# Designing a minibinder against Immunity protein 8, one step at a time

A phenylalanine, with its broad, greasy ring, is the most distinctive residue at this site on Immunity protein 8, from a gammaproteobacterial polymorphic toxin system. Nearby are a short strand, some loops and a helix rich in polar side chains. The binder has 63 residues. Every structure here is a model, and each gain, loss or tie is a computed estimate, not a measurement.

Target sequence, possibly one domain of the protein: MKPIIISYDSTDHDPIDKWVPDDVFDVDFWMNFTIGPDSEAGDNFQVRIVTPNNLHGKDSAKHAIILNEYSWPKVIAEVESILEQCQGINWAGVSGQLSQFMHWEYENYQPYKGA

Starting binder: MISVAEALEIVEEVVKEELDDEFKSAIILSVEEDSYYFLVRTEKNKKFFVRVYDDGEVELRKP

Here is the predicted structure of the unmutated complex.
């Protein structure tokens, strides 16, 4: 089972794939990726996109993709590289591996409340 | 202990001096008490697992 990107967004920059920062050497924002075993259902994962100048010591870089120079194609390439390394037999194993690289958000998959 | 920015400066130096390459991007795999562990990509599109210790020692391994 290989995970796939179902969708992506960022509340900081919309649409993220058209956003051009003022300085490609100076970015720091969060991405959401919806990633799943197929195109119909997936989990939400959050990852920080950051250039080295925005890393301020201790634990600020957990679940971060650190780019020397920002570009959207680099972001996608790094996420796809993560997906390639997180293959497994079932979604529980795959999502467990993904959570080492990105913040896994169970709350986005709370059961749908029909009421 | 060294900061993640200091650890990345060491990574950049190692990539340039020992691998004859340039740092492009990194993903932090873990932050431990005495080290940082990275997955690093270079401008020549090579990938390495890199551990940088608080004393500046570096361990490199290909995936």
């Amino acid at each position: 089972m290989k995970p796939i990107i179902i969708s992506y967004d960022s509340t900081d920059h919309d649409p993220i794939d058209k956003w051009v920062p003022d300085d490609v050497f100076d970015v720091d924002f969060w991405m959401n990726f919806t990633i799943g075993p197929d195109s119909e259902a997936g989990d939400n994962f959050q990852v920080r996109i950051v250039t080295p100048n925005n890393l301020h010591g201790k634990d600020s870089a957990k679940h971060a993709i650190i780019l020397n120079e920002y570009s959207w194609p680099k972001v996608i390439a790094e996420v796809e590289s993560i997906l390639e390394q997180c293959q497994g037999i079932n979604w529980a194993g795959v999502s467990g591996q993904l959570s080492q690289f990105m913040h896994w958000e169970y709350e986005n998959y709370q059961p749908y409340k029909g009421a | 202990m060294i900061s993640v920015a200091e650890a990345l400066e060491i990574v950049e130096e190692v990539v340039k001096e020992e691998l004859d390459d340039e740092f492009k991007s990194a993903i932090i795999l873990s932050v431990e008490e005495d080290s940082y562990y990275f997955l690093v990509r270079t401008e020549k599109n090579k990938k390495f697992f890199v551990r940088v210790y608080d004393d500046g020692e570096v361990e490199l391994r290909k995936p």

In the starting model, the binder's first strand pairs with the target's strand at I66 and N68, while binder I27 and L29 lean against that phenylalanine, target F101. The binder's first helix meets target L55 and A61, and its second strand faces target E78 and S81. Each step edits the incumbent, meaning the best design so far, and is judged against it.

## Step 1: R41Y

Variant R41Y, modelled against the target, shows a loss in predicted affinity. Binder R41, on the second strand, lies against target E78, forms a salt bridge with it and hydrogen-bonds to target S81. The tyrosine variant cannot be placed reliably, so there are no new contacts to compare. Giving up a positive charge opposite a carboxylate is a plausible cost. The starting design stays.

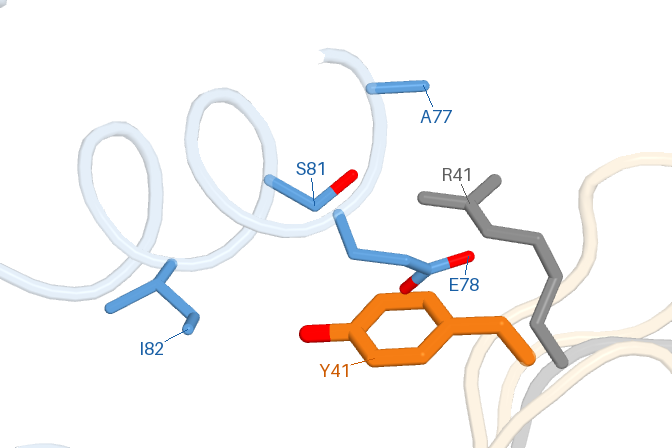
R41Y near target A77, E78, S81 and I82, with the old side chain in gray, the new one in orange and target residues in blue. Dashes in these pictures mark polar contacts in a single prediction; the discussion ignores those that don't recur across predictions.

## Step 2: S25A and R41H

The complex with the S25A/R41H variant is predicted to be tighter than the incumbent's. On the binder's first strand, S25 touches target L67 and hydrogen-bonds to target E78; alanine simply rests against E78. Binder H41 still touches E78, but a hydrogen bond replaces the salt bridge and the link to target S81 goes. Binder K47 gains a salt bridge with target E84. Neither edit can take the credit from this comparison, and both are carried forward.

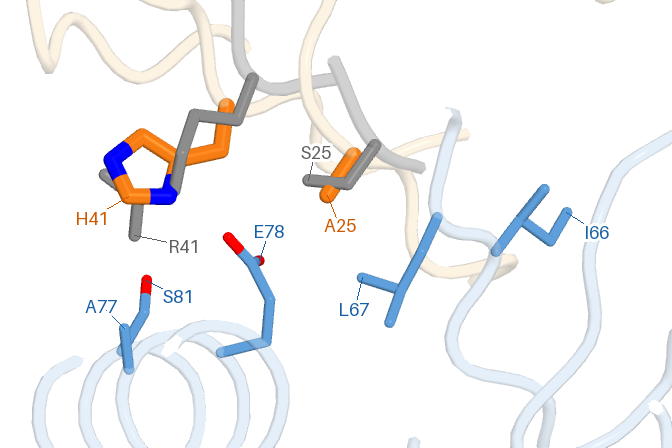
S25A and R41H beside target I66, L67, A77, E78 and S81.

## Step 3: I28T and L29I

After I28T and L29I, predicted binding improves greatly. Binder I28, on the first strand, makes only nonpolar contact with target A61 and I66. Threonine keeps touching A61 and hydrogen-bonds to its backbone, while the main chain pairs with target A64. Binder position 29 meets target F101 with either side chain. Binder I27 also reaches target E78, and binder L39 reaches target Q85.

Threonine is attractive here because it retains isoleucine's strand-friendly branching and adds a hydroxyl, though the two edits are not separated. Both join the incumbent.

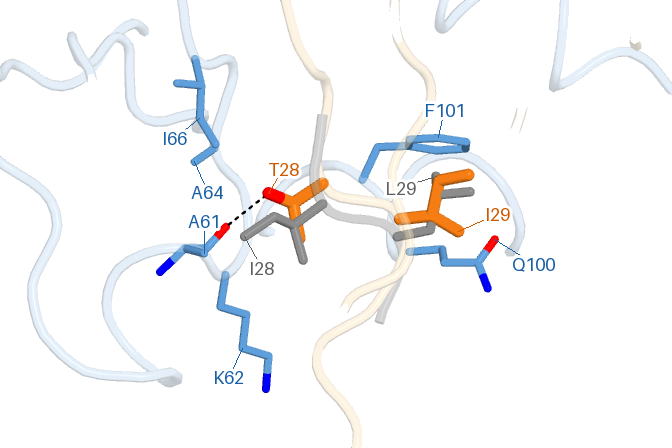
I28T and L29I with target A61, K62, A64, I66, Q100 and F101.

## Step 4: F23L and E32Y

F23L with E32Y is likely a major setback. Binder F23, in the loop before the first strand, lies against target N68 and makes a backbone hydrogen bond to it; leucine only grazes N68. At the strand's far end, binder E32 has a backbone hydrogen bond to target K58, whereas tyrosine finds no lasting partner. Binder I27 loses target F101, and binder L39 shifts from target Q85 to F101. Loosening both ends may disturb the whole strand. The pair is dropped.

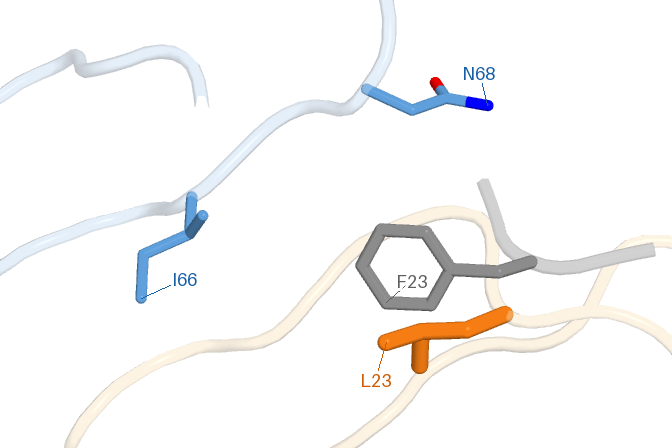
F23L next to target I66 and N68.

## Step 5: D54N

Variant D54N shows essentially no change in computed affinity. Binder D54, in a loop, forms a salt bridge with target K58, and the neutral asparagine has no persistent contact. The bridge seems worth little, as is common when water competes for both charges. D54 stays.

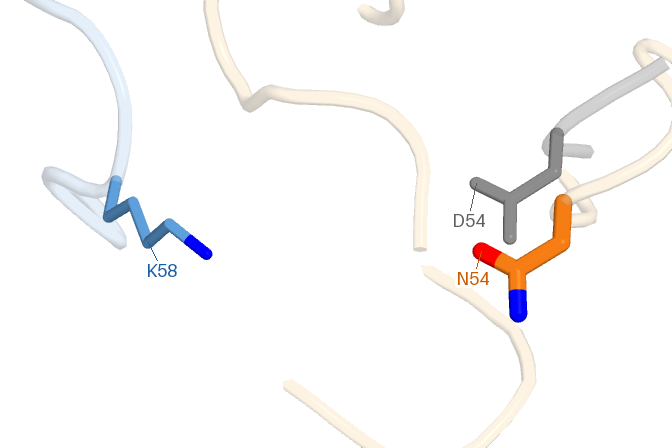
D54N and target K58.

## Step 6: E32Q

The E32Q complex is expected to be about as tight as the incumbent's. Glutamine loses the backbone hydrogen bond from binder position 32 to target K58 and replaces it with nothing stable. Losing that bond alone therefore seems unlikely to explain step 4, which leaves F23L, the bulky tyrosine or their combination. E32 is retained.

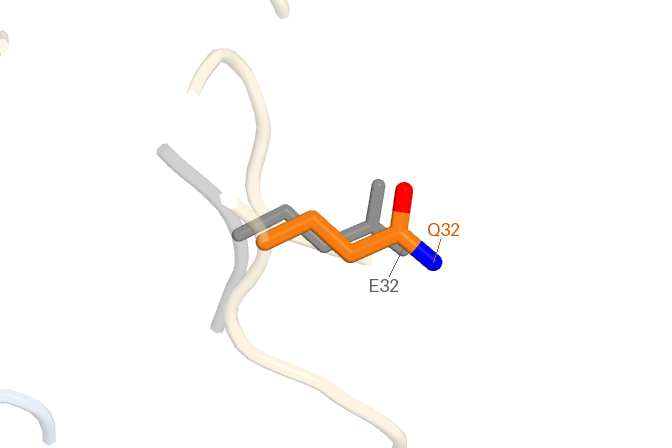
E32Q, with no target residue close enough to be drawn.

## Step 7: E33D

With E33D, predicted binding remains comparable. This binder loop residue hydrogen-bonds to target K58 through the backbone both before and after, so a shorter side chain of the same charge would be expected to matter little. Binder H41 picks up a hydrogen bond to target S81 without evident benefit. The incumbent is unchanged.

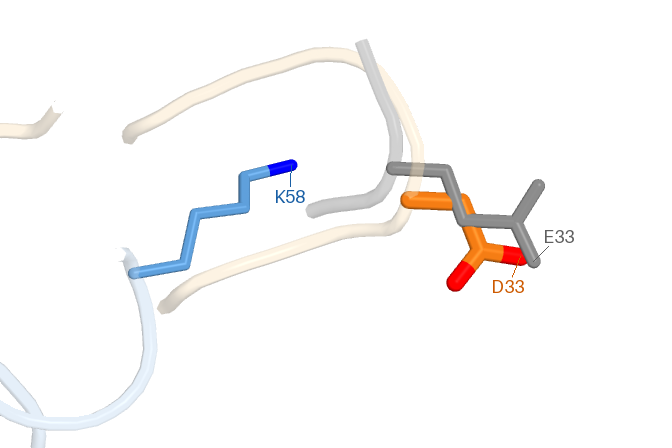
E33D beside target K58.

## Step 8: V4A

V4A is likely an improvement. Binder V4, in the first helix, sits against target L55 and A61. Alanine gives up those contacts, and its backbone hydrogen-bonds to that of target H56. Binder A5 now touches L55, and binder L8 reaches both P52 and L55 on the target.

Valine appears to act as a spacer, and trimming it lets the helix settle against the target's loop. A side chain can make contacts of its own while blocking more useful ones. V4A is carried forward.

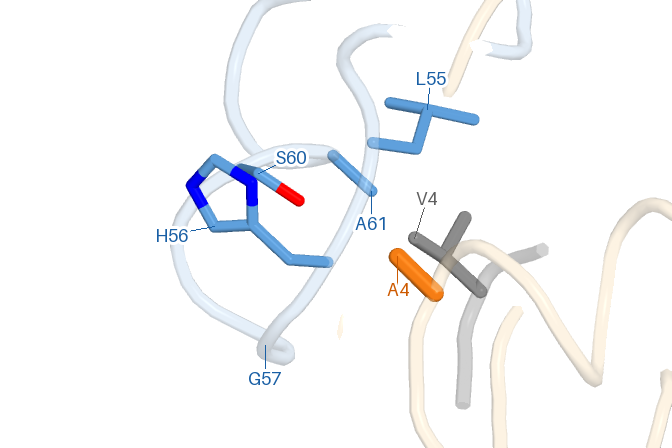
V4A among target L55, H56, G57, S60 and A61.

## Step 9: F23I and A26M

Variant F23I/A26M has about the same predicted affinity as the incumbent. Binder I23 keeps the backbone hydrogen bond to target N68 but not phenylalanine's close contact. Binder M26, like alanine, touches target I66 and pairs with its backbone. Binder A4 adds contact with target L55, and binder I27 with target I65.

Unless the edits offset each other, the ring at 23 is dispensable. The backbone bond, which survives here but not in step 4, may matter more. Neither edit is kept.

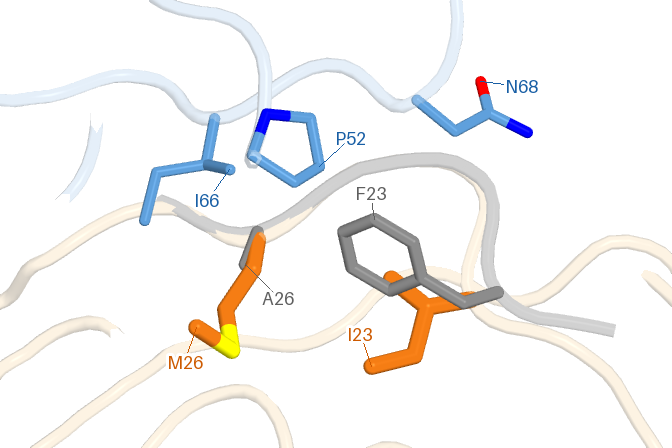
A26M and F23I with target P52, I66 and N68.

## Step 10: I29M and V31N

The complex carrying I29M and V31N is modelled as weaker than the incumbent's. Methionine at binder position 29 still meets target F101. Further along the strand, binder V31 nestles against target K58, A61 and K62, while asparagine holds on to none of them. Binder A4 loses its bond to target H56, L8 its contact with target L55, and E32 its bond to target K58.

Binder S30 gains a backbone bond with target Q100 and binder I27 touches target I65, apparently too little to compensate. Valine probably suits the nonpolar stems of those lysines, although methionine may share the blame. Both edits are discarded.

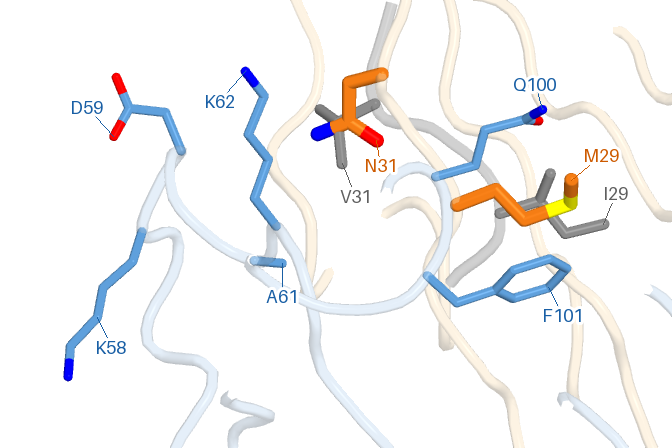
V31N and I29M near target K58, D59, A61, K62, Q100 and F101.

## Step 11: T28I and E32D

Following T28I and E32D, predicted binding deteriorates sharply. Isoleucine at binder position 28 touches target A61 and I66 and keeps the main-chain pairing with target A64, but it has no hydroxyl to offer the A61 backbone. Binder D32 retains the bond to target K58. Binder A4, A26 and Y36 lose their links to target H56, I66 and A61, respectively.

Since position 32 keeps its contact and tolerated glutamine, the threonine's removal is the likelier cause. That agrees with step 3, though neither step isolates it. The incumbent stands.

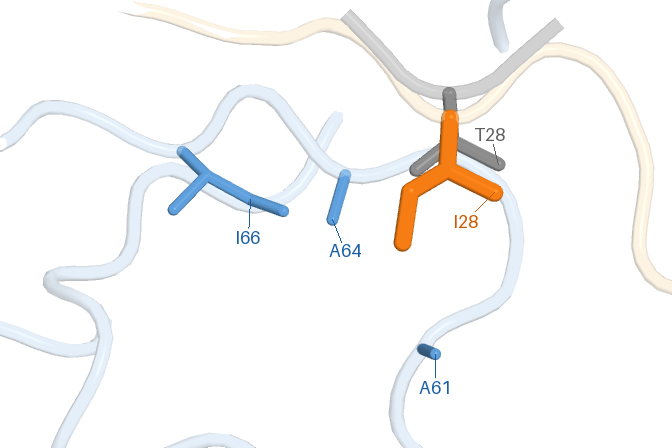
T28I against target A61, A64 and I66.

## Step 12: H41R

H41R is likely a gain. Binder H41 offers target E78 a hydrogen bond. The longer, reliably charged arginine lies along E78, restores the salt bridge and reaches target S81. Arginine has now outperformed both tyrosine and histidine, which suggests that this spot prefers a positive charge.

It also suggests that S25A drove the gain in step 2, with R41H riding along. Reverting one half of a double edit is a useful way to find that out. R41 returns to the incumbent.

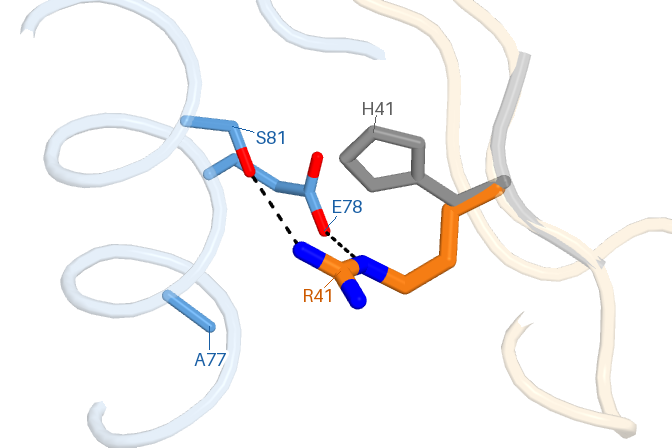
H41R facing target A77, E78 and S81.

## Step 13: A4I and R41Q

Variant A4I/R41Q shows a large loss in predicted affinity. Binder I4 touches target L55 and A61, as valine did, and the backbone bond to target H56 disappears. So do the contacts of binder A5 and L8 with target L55, and of L8 with target P52. Binder Q41 still touches and hydrogen-bonds to target E78, but lacks the salt bridge and the bond to target S81. Each edit undoes the contacts behind an earlier gain, so both may contribute. Neither is kept.

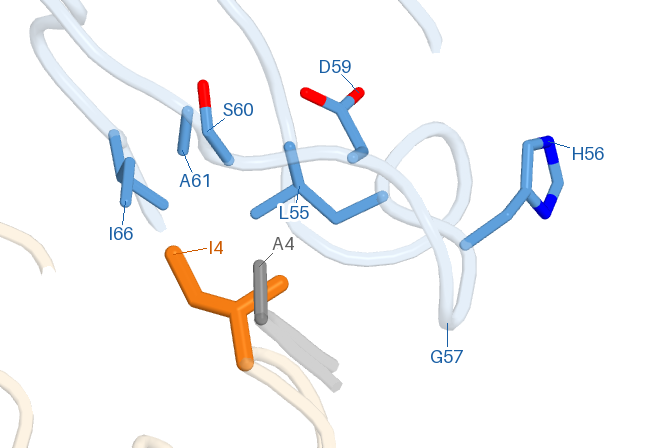
A4I surrounded by target L55, H56, G57, D59, S60, A61 and I66.

## Step 14: K24R and A26M

The K24R/A26M complex is predicted to hold about as well as the incumbent's. Binder R24 preserves lysine's backbone pairing with target N68 and its contact with target K74, though it brings a positive charge close to K74's own. Binder M26 again preserves the interactions with target I66. Binder A4 gains target L55, while binder L8 loses I66. These strand positions seem to work mainly through their backbones. The incumbent remains.

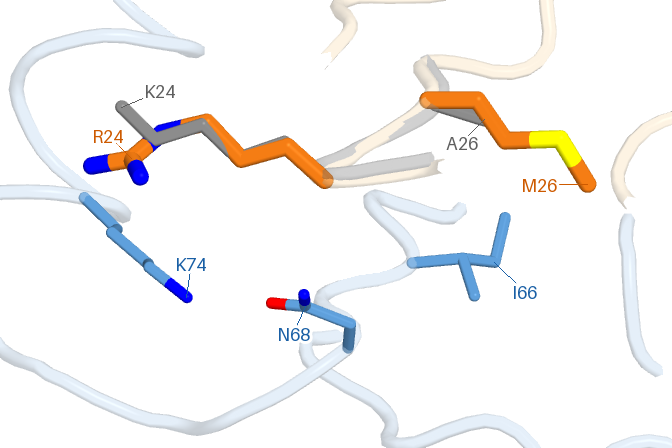
K24R and A26M alongside target I66, N68 and K74.

## Step 15: I29L and F49Y

With I29L and F49Y, computed binding weakens. Binder I29 by now touches both Q100 and F101 on the target, and leucine reaches only F101. On the binder's third strand, F49 just brushes target Q85, whereas tyrosine hydrogen-bonds to it. However, binder R41 loses its bond to target S81, and binder K47 its salt bridge with target E84. Leucine may fit less well, or tyrosine may unsettle its polar neighbours. Both are dropped.

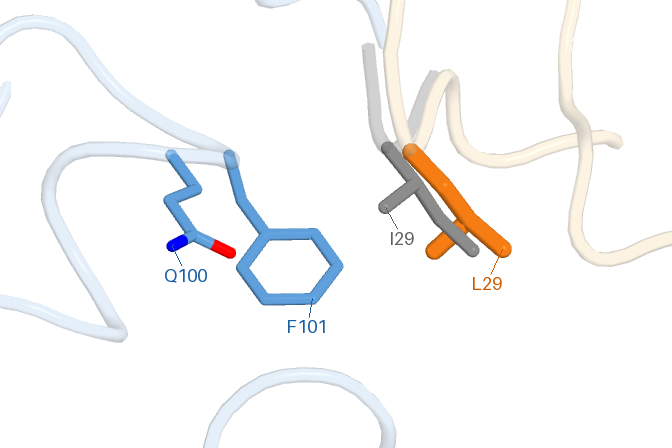
I29L beside target Q100 and F101.

## Step 16: K24Y and L39F

K24Y with L39F is likely a wash. Binder Y24 keeps the backbone pairing with target N68 and the contact with target K74. Binder F39, on the second strand, meets target Q85 as leucine does. Binder F23 gains target I66, but binder R41 no longer lies snugly against target E78, and both it and binder K47 lose hydrogen bonds to target S81. The R41 salt bridge survives, hinting that it matters more than the S81 bonds. Neither edit is adopted.

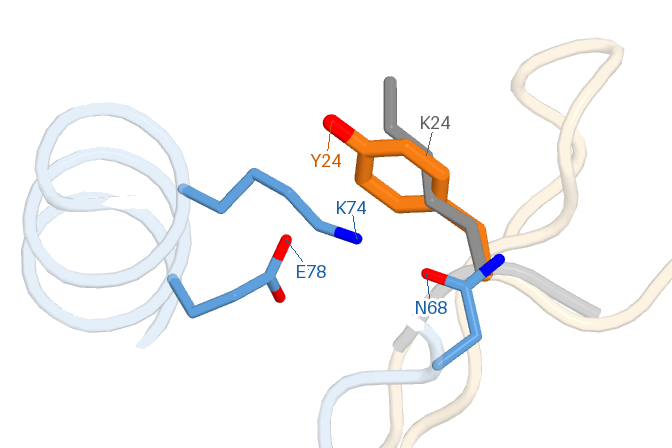
K24Y with target N68, K74 and E78.

## Step 17: A4L

Variant A4L shows a steep drop in predicted affinity. Binder L4 touches target L55 and A61 at the expense of the backbone bond to target H56. Binder A5 and L8 again come away from target L55, and L8 from target P52. This single edit supports the spacer explanation: valine, isoleucine and leucine all seem to prop the helix away from the target. A4 stays.

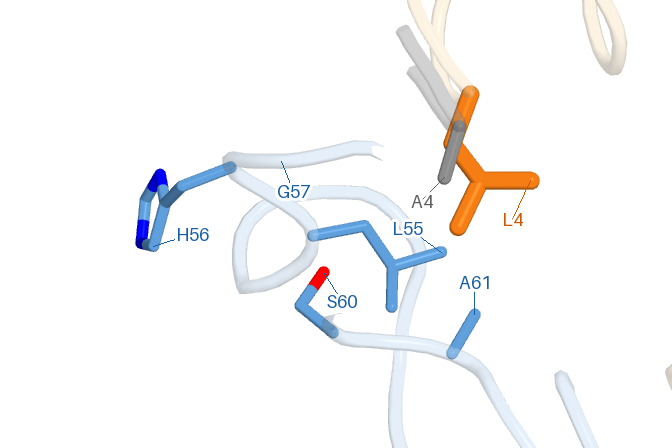
A4L among target L55, H56, G57, S60 and A61.

## Step 18: E12L

The E12L complex is predicted to be roughly as tight as the incumbent's. Binder E12, in the first helix, only skims target P52, and leucine establishes no lasting contact. The position is probably too peripheral for added hydrophobicity to help. The edit is not kept.

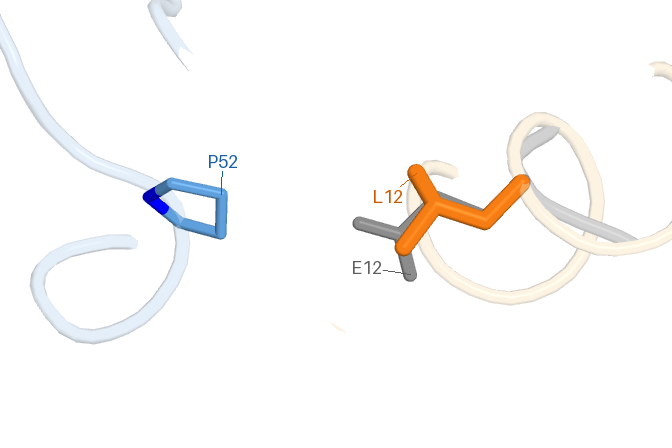
E12L near target P52.

## The final design

The best design is the incumbent from step 12, carrying V4A, S25A, I28T and L29I. It is predicted to bind far better than the starting design, and its interface is modelled with confidence.

Final binder: MISAAEALEIVEEVVKEELDDEFKAAITISVEEDSYYFLVRTEKNKKFFVRVYDDGEVELRKP

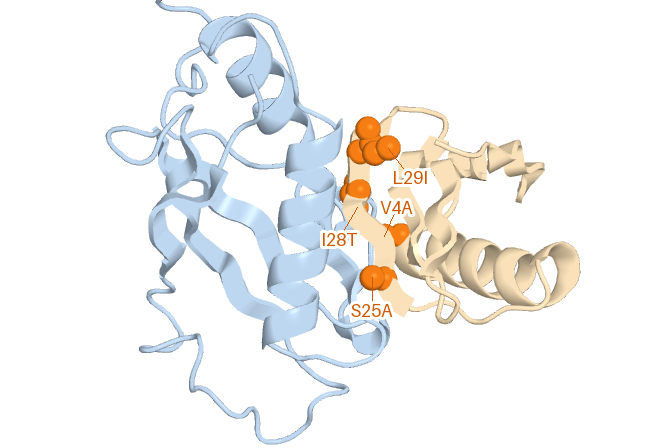
The whole final complex, with the target in pale blue, the binder in pale orange and side chains that differ from the start as orange spheres.

## What this target wants

The predictions favor a binder strand that pairs with the target's backbone at A64, I66 and N68. Along it, they favor alanine at binder position 25 beside target E78, and threonine at 28 to hydrogen-bond to the backbone of target A61. Isoleucines at 27 and 29 cover target F101, and valine at 31 fits against target K58, A61 and K62. Most of these preferences are inferred from paired edits, and I27 itself was never varied.

The clearest single-edit evidence concerns binder positions 4 and 41. Alanine at 4 lets the helix approach target L55 and H56, and arginine at 41 supplies a positive partner for target E78. The models argue against bulk at 4, an uncharged residue at 41 and, less directly, losing the hydroxyl at 28 or placing asparagine at 31. The substitutions tried at binder positions 12, 24, 26, 33, 39 and 54 bring little predicted change, so effort looks better spent on close backbone fit and the charge opposite target E78.